Interviewer: The target is bacterial large ribosomal subunit protein bL21: MATKKKEITTAVAVIELGGKQFIVKEGDKVESEKLAAKEGDTITVKEVLLVNDGVETKVGTPYIEGASVSLKYDREALGEKVEIRKYKAKSRYRRTTGHRQTKSHLTVTGISLK

The starting nanobody, numbered sequentially along its chain, is: QVQLVESGGGLVQAGGSLRLSCAASGLSVSRHNMAWFRRAPGKEREFVAAILADIDFTYYADSVKGRFTISRDHAKNTVSLQMNSLRPEDTAVYYCAADARLSSVMSLNPDGYDYWGQGTRVTVSA

Backbone model:
């Protein structure tokens, strides 16, 4: 009879999402550039640059064939509001455009190596 | 309240080694994603190395792979960057950075980090 519990090992992946790279684990919350999806959708990312499964690391050139990361689309939300002073001293200039960048909020649900 | 203080920079000949240290207060280096960034003269900050919260996963920029090693010491609450086989192109101010969030994704861009040290200068002479 085995008396030792199996150690839980969290797989880690490096992915490209929304033009940026992230190091992710299952359960991580990701804020990305806007994606075309609805709340509750499952998003599958094939742009996986690296996976570590707790035993070994696989590295892509640039992407690992057969690897994917699944994410749940949680919500779309506006990003940080940018406030800009119209009159600058010392060479800084900003203008108010009235825009916030729309961001996608996702939760990593799994990392797969096929 | 949170402070990150880098040390260990200096002047070194090409091919030499330096060890940078980042002492943290007000947060645990074990529970937060930690990274090193660098800024060479006339350039933007660039990612160097990362170590994830709660696990010993590390990730490196291609330009430093095999030469630099990031590590942390839980008892001292520090993160270190061992830099071997240094090149003149490694000349930069090196910054320690931390993500304030727990259980968040680790970004490889500077805008993903909430806390920054003041930096330590590394100069690698030919």
């Amino acid at each position: 009879m085995a008396t030792k519990k199996k150690e839980i090992t969290t797989a880690v992946a490096v992915i490209e999402l929304g033009g940026k790279q992230f190091i992710v684990k299952e359960g991580d919350k990701v804020e990305s550039e806007k994606l075309a999806a609805k709340e509750g959708d499952t998003i599958t990312v094939k742009e996986v640059l690296l996976v570590n499964d707790g035993v070994e690391t696989k590295v892509g050139t640039p992407y690992i064939e057969g690897a994917s990361v699944s994410l749940k689309y949680d919500r779309e939300a506006l990003g940080e509001k940018v406030e800009i002073r119209k009159y600058k001293a010392k060479s800084r200039y900003r203008r108010t455009t009235g825009h916030r960048q729309t961001k996608s909020h996702l939760t990593v649900t799994g990392i797969s190596l096929k | 309240q949170v402070q990150l203080v880098e040390s260990g920079g200096g002047l070194v000949q090409a091919g030499g080694s330096l060890r940078l240290s980042c002492a943290a207060s007000g947060l645990s280096v074990s529970r937060h994603n930690m990274a090193w960034f660098r800024r060479a003269p006339g350039k933007e900050r660039e990612f160097v190395a990362a170590i994830l919260a709660d696990i010993d996963f590390t990730y490196y920029a291609d330009s430093v792979k095999g030469r630099f090693t990031i590590s942390r010491d839980h008892a001292k609450n520090t993160v270190s960057l061992q830099m071997n086989s240094l090149r003149p192109e490694d000349t930069a101010v090196y910054y320690c950075a931390a993500d304030a969030r727990l259980s968040s994704v680790m970004s490889l861009n500077p805008d993903g980090y909430d806390y920054w040290g003041q930096g330590t200068r590394v100069t690698v002479s030919a």

Designer: All structures and outcomes here are computed predictions, not measurements.

Interviewer: The first candidate is F57D. In the binder's CDR2 loop, F57 rests against target V12, I23, L50 and N52. How does aspartate fare?

Designer: It ranks far worse, with no reliable placement on the target. A short, charged side chain probably cannot cover this mostly hydrophobic patch. The start remains the working design.

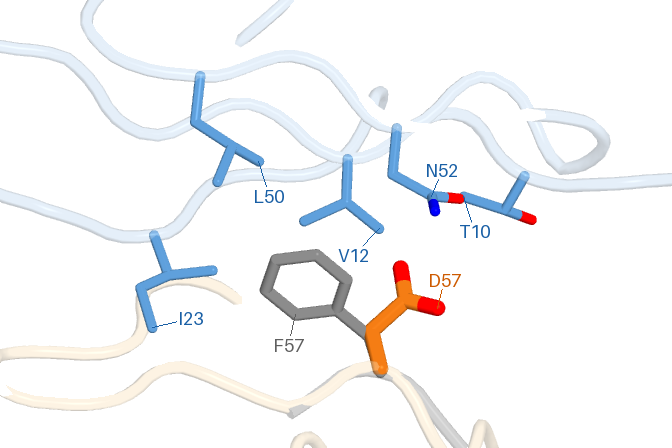
F57D is overlaid on the earlier pose near target V12, I23, L50 and N52, with the old side chain gray, the new one orange and target residues blue. Only one of the repeated predictions is pictured each time, with dashes for its possible hydrogen bonds; the text counts only contacts that most of the models share.

Interviewer: What about N109D/Y113L in CDR3? Binder N109 only grazes target K20, and binder Y113 has no consistent target contact.

Designer: Predicted binding is improved, and this becomes the working design. D109 lies against target K20 and forms a salt bridge, while binder D111 loses its own bridge to that lysine. Binder V105 gains a backbone hydrogen bond to target D28 and loses contact with target F22. Since L113 makes no lasting contact, the new charge pairing is the likelier cause, though neither substitution is tested alone.

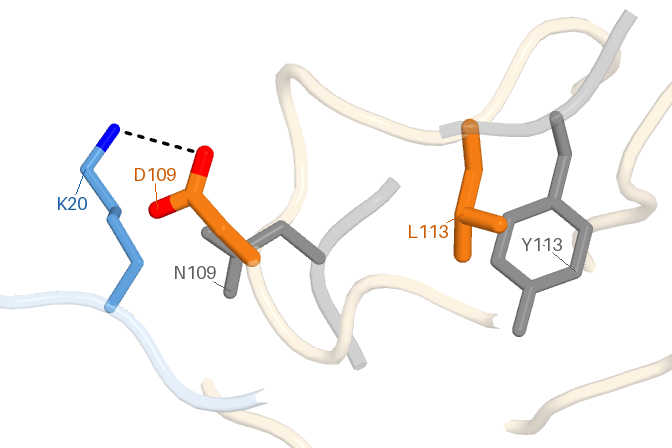
N109D/Y113L is shown with target K20.

Interviewer: Next is Y59E/S107F. Binder Y59, in CDR2, touches target V14 and L50, while binder S107, in CDR3, meets target F22.

Designer: This is expected to be a much weaker binder, and no convincing complex emerges. I suspect the cost of putting a charge against valine and leucine, but the two effects cannot be separated. Both substitutions are dropped.

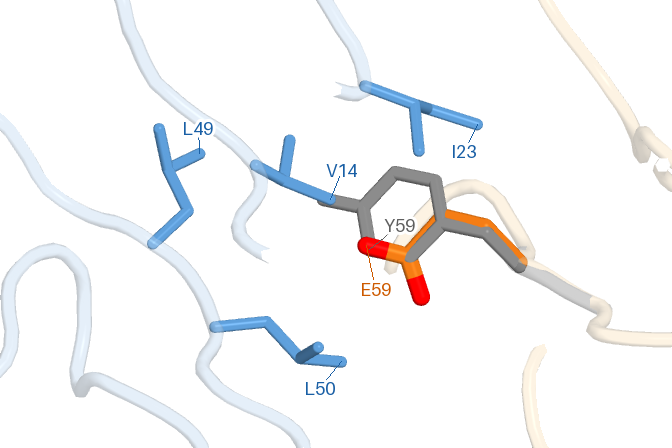
Y59E is overlaid on the earlier pose beside target V14, I23, L49 and L50.

Interviewer: F57R puts a long, positive side chain where the ring meets target V12, I23, L50 and N52. What happens?

Designer: Predicted binding is sharply reduced, with no dependable binding geometry, so F57 stays. Both charges fare badly here, which suggests that the patch needs a nonpolar partner.

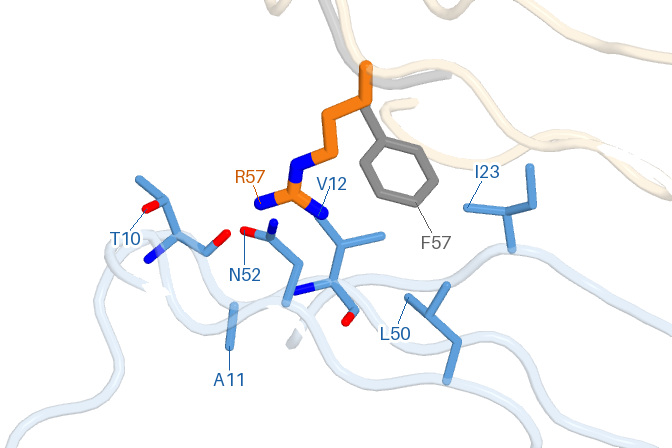
F57R is overlaid on the earlier pose near target V12, I23, L50 and N52.

Interviewer: How about S107Y alone, at the serine that touches target F22?

Designer: It ranks better and joins the working design. Y107 keeps that contact and hydrogen-bonds to the backbone of target E31, while binder Y59 picks up target I23. Tyrosine plausibly suits the spot because it offers a ring to the target's phenylalanine and carries a hydroxyl farther than serine can.

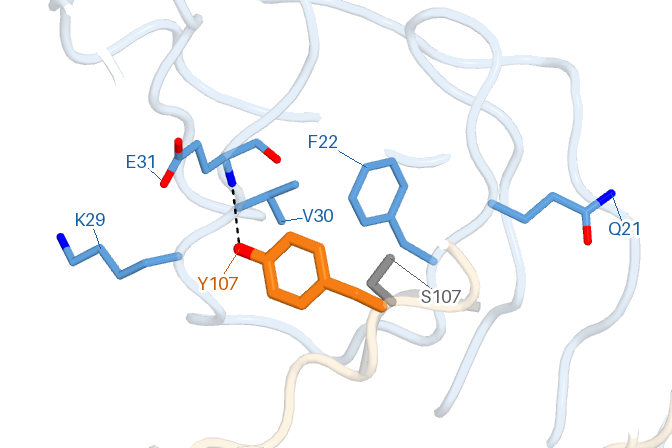
S107Y appears with target Q21, F22, K29, V30 and E31.

Interviewer: In CDR2, binder L52 sits against target I23. What does L52D do?

Designer: That candidate ranks far worse and cannot be placed with confidence, so leucine is retained. Burying a carboxylate against isoleucine would strip away its water without supplying a polar partner, which may explain the result.

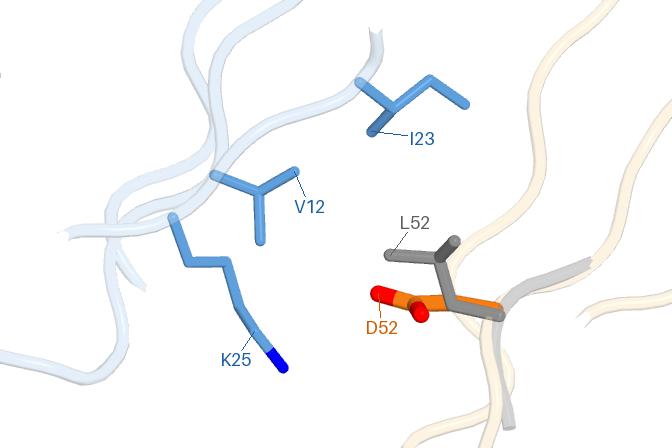
L52D is overlaid on the earlier pose beside target V12, I23 and K25.

Interviewer: F57Y/Y59F moves a hydroxyl from one ring to the other. Binder F57 touches target V12, I23, L50 and N52, and binder Y59 touches target V14, I23 and L50.

Designer: Predicted binding is greatly reduced, and the pair is set aside. There is no trustworthy complex to inspect. A hydroxyl may be unwelcome at 57, useful at 59, or both, but simply keeping two aromatic rings appears insufficient.

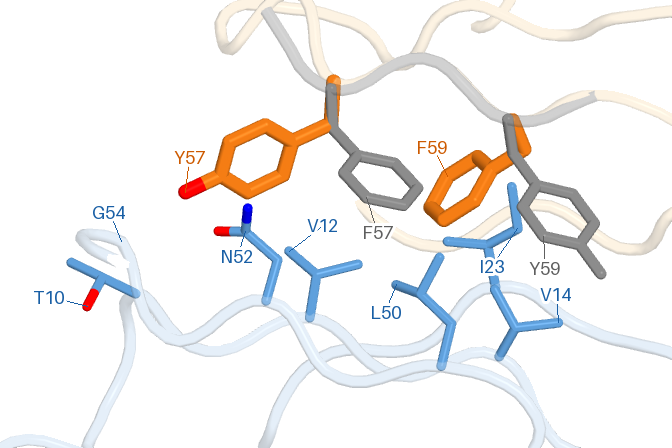
F57Y/Y59F is overlaid on the earlier pose near target V12, V14, I23, L50 and N52.

Interviewer: And I55V/Y59W? Binder I55, also in CDR2, brushes target V12 and K25, while Y59 covers target V14, I23 and L50.

Designer: It ranks far worse, so neither is kept. V55 remains at the fringe, W59 keeps the tyrosine's partners and adds target L49, and binder F57 gains target V14. These contacts do not explain the drop, and touching more residues evidently guarantees nothing.

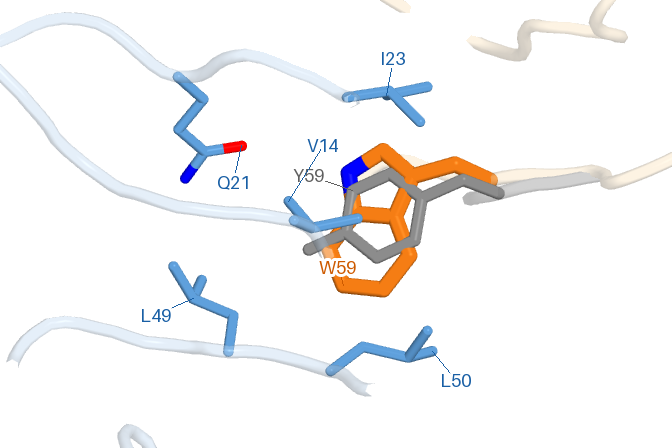
Y59W is shown among target V14, Q21, I23, L49 and L50.

Interviewer: In CDR3, binder L108 makes a backbone-to-backbone hydrogen bond with target Q21 and nestles against target Q21 and I23. What about L108S?

Designer: The result is expected to be a far weaker binder, with no well-defined docking, and L108 stays. Serine could make the same backbone bond in principle, so the leucine side chain probably matters, perhaps by holding that stretch in place and shielding the bond from water.

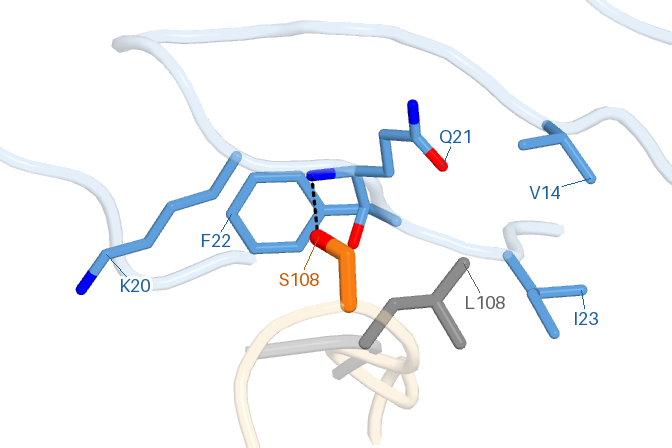
L108S appears with target V14, K20, Q21, F22 and I23.

Interviewer: Then comes V105A. This CDR3 valine contacts target F22, D28 and V30, with a backbone hydrogen bond to D28.

Designer: Predicted binding is improved, and A105 enters the working design. It still touches target F22, but now pairs its backbone with that of target K29, as does binder S103. Binder I55 also settles against target K25, and binder Y107 against target E31. The smaller side chain may let the loop lie closer along the target strand, trading some side-chain contact for backbone pairing.

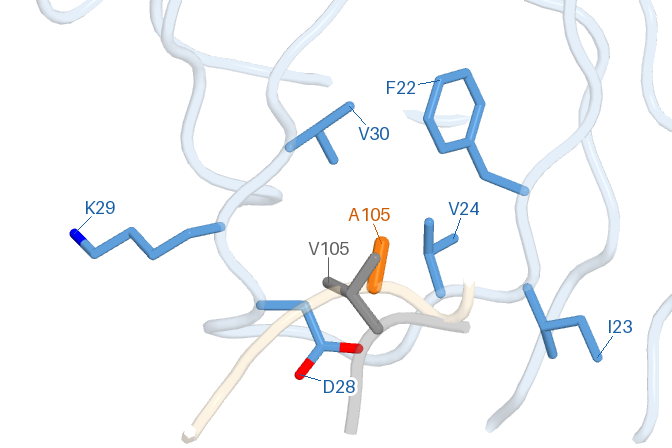
V105A is shown beside target F22, V24, D28, K29 and V30.

Interviewer: What about S104P/L113M? Binder S104 skims target D28 and K29, and binder L113 has no regular target partner.

Designer: The pair ranks far worse and is left out. P104 only brushes the target, and M113 makes no lasting contact. Binder Y107 gains target K20, but binder S103 loses its backbone bond to target K29, and binder I55 and A105 lose target K25 and F22, respectively. Proline's rigid backbone may distort the loop, although a contribution from M113 cannot be excluded.

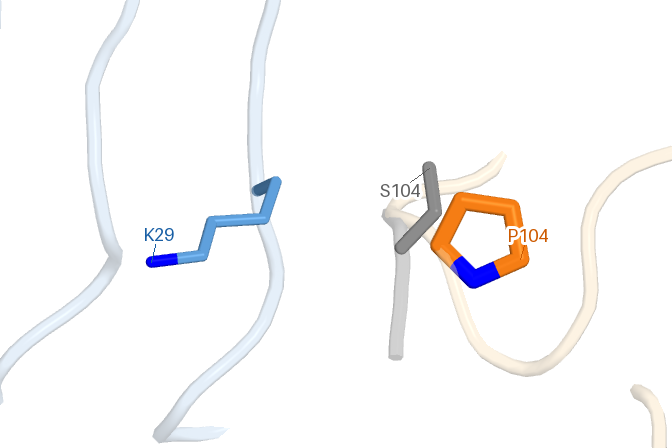
S104P is shown near target K29.

Interviewer: Binder F57 now touches target V12, I23 and N52. How does F57W compare?

Designer: Predicted binding is essentially unchanged, so the working design keeps phenylalanine. W57 holds the same partners and also reaches target L50. The patch seems to accept a larger, mostly nonpolar ring without rewarding the extra size.

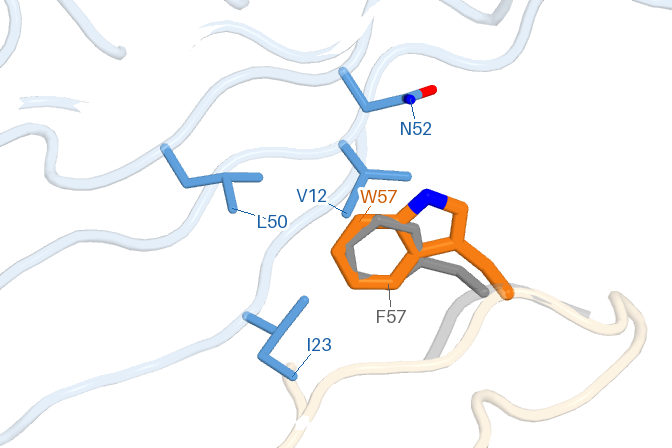
F57W appears with target V12, I23, L50 and N52.

Interviewer: And A100G, at a CDR3 alanine with no persistent target contact?

Designer: It ranks about the same, and alanine stays. Glycine does not engage the target either, so this methyl group probably matters little to the interface.

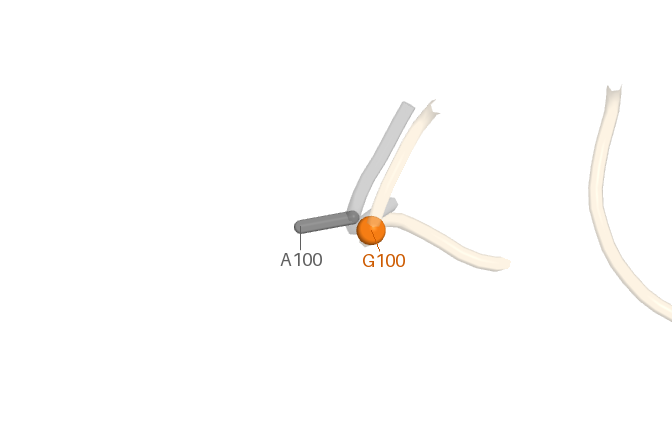
A100G is shown with no target residue close enough to draw.

Interviewer: Binder I55 leans on target K25. What comes of I55F?

Designer: It is expected to be a weaker binder and is not carried forward. F55 reaches target T10 and V12 as well as K25, but the salt bridge between binder R101 and target E31 disappears. The bulkier ring may shift the binder enough to cost an interaction in another loop.

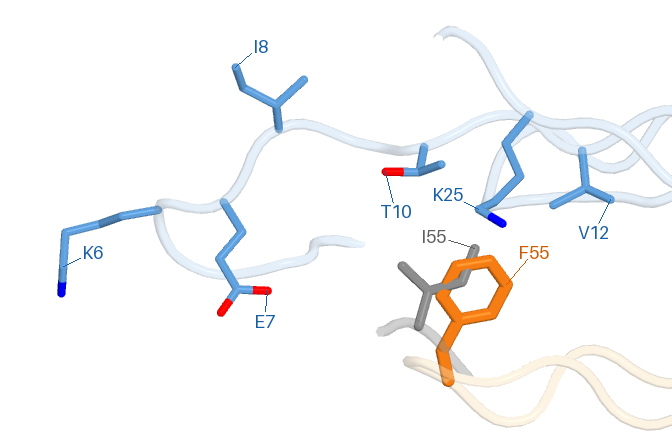
I55F is shown near target I8, T10, V12 and K25.

Interviewer: Consider S104N/Y107H. Binder S104 lightly touches target D28 and K29. Binder Y107 lies against target F22 and E31 and hydrogen-bonds to the E31 backbone.

Designer: The ranking is about level, and the working design stays as it is. N104 remains peripheral, while H107 keeps only target F22. Binder A105 gains target V30, and binder I55 loses target K25. A ring against F22 may therefore matter more than the hydrogen bond, unless N104 compensates.

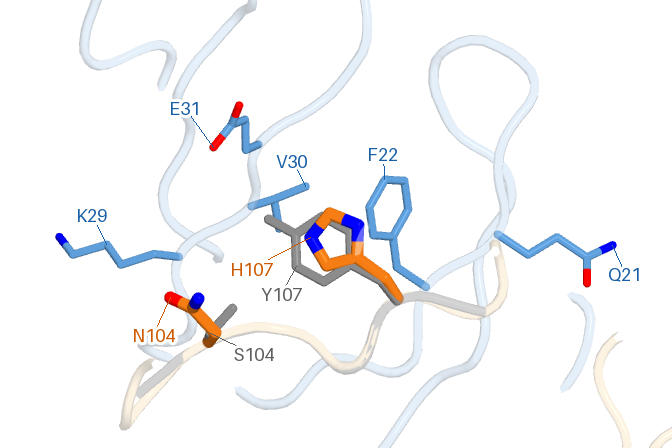
S104N/Y107H appears with target Q21, F22, K29, V30 and E31.

Interviewer: What about A50L/F57Y in CDR2? Binder A50 hardly reaches target I23, and F57 meets target V12, I23 and N52.

Designer: Predicted binding is much reduced, so neither is adopted. L50 now presses on target I23 and Y57 keeps the old ring's partners, but binder Y107 loses its packing against target E31, as does binder D109 against target K20. Added bulk in CDR2 might unsettle CDR3, with either substitution responsible.

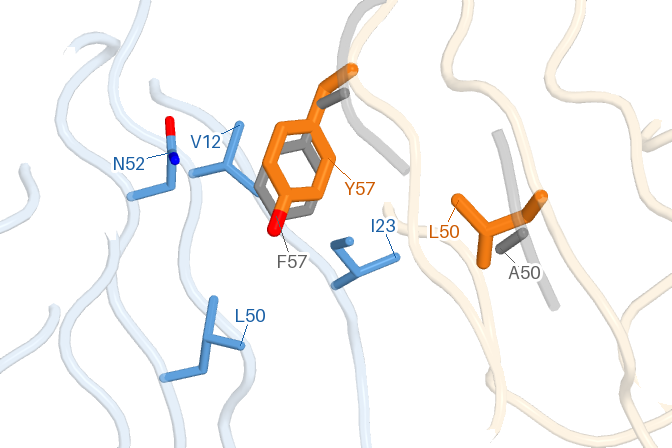
A50L/F57Y is shown with target V12, I23, L50 and N52.

Interviewer: How does F57Y/Y59L fare? Binder F57 has those same partners, and binder Y59 spans target V14, I23 and L50.

Designer: It ranks far worse and is dropped. Y57 loses target I23, which is the only partner L59 keeps. Binder S104 gains a hydrogen bond to the backbone of target K29, while binder Y107 loses packing against target E31. Thinner coverage of the hydrophobic patch is a plausible cause. Every candidate containing F57Y ranks far worse, but each carries a second substitution.

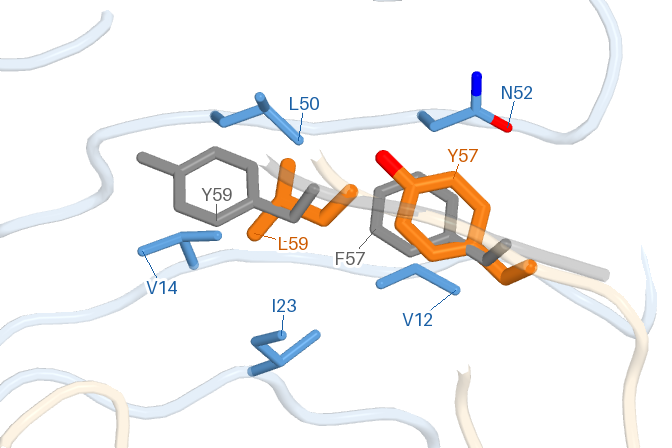
F57Y/Y59L appears among target V12, V14, I23, L50 and N52.

Interviewer: Which design ranks best overall?

Designer: The one carrying V105A/S107Y/N109D/Y113L, which ranks far better than the start and has a confidently predicted interface: QVQLVESGGGLVQAGGSLRLSCAASGLSVSRHNMAWFRRAPGKEREFVAAILADIDFTYYADSVKGRFTISRDHAKNTVSLQMNSLRPEDTAVYYCAADARLSSAMYLDPDGLDYWGQGTRVTVSA

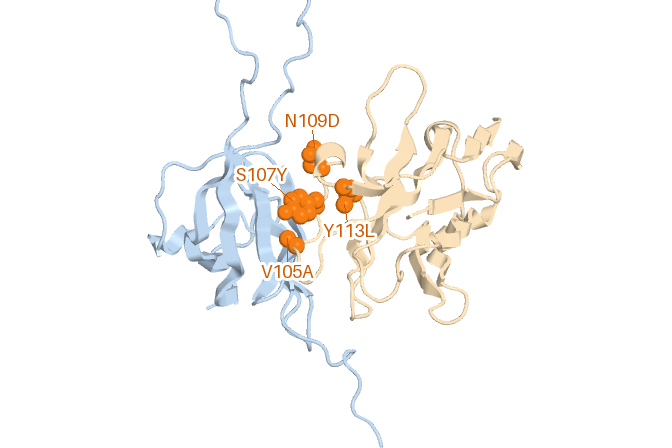
The whole final complex shows the target in pale blue and the binder in pale orange, with side chains that differ from the start as orange spheres.

Interviewer: What does this target want from a binder?

Designer: The predictions favor hydrophobic cover from CDR2 over target V12, V14, I23 and L50. That means leucine at binder position 52, phenylalanine or tryptophan at 57, and probably tyrosine at 59, although 59 is never changed alone. At 55, beside target K25, isoleucine is preferred to phenylalanine.

In CDR3, they favor backbone pairing with the target's strands: binder S103 and A105 with target K29, binder M106 with target I23, and binder L108 with target Q21. The preferred side chains are small at 105, aromatic at 107 against target F22, and leucine at 108. Salt bridges from binder R101 to target E31 and from binder D109 to target K20 complete the modelled interface.

They disfavor aspartate at binder position 52, either charge at 57, and serine at 108. Paired substitutions also suggest caution with proline at 104, tyrosine at 57, extra bulk at 50 and replacing Y59, even where the new side chain touches more of the target.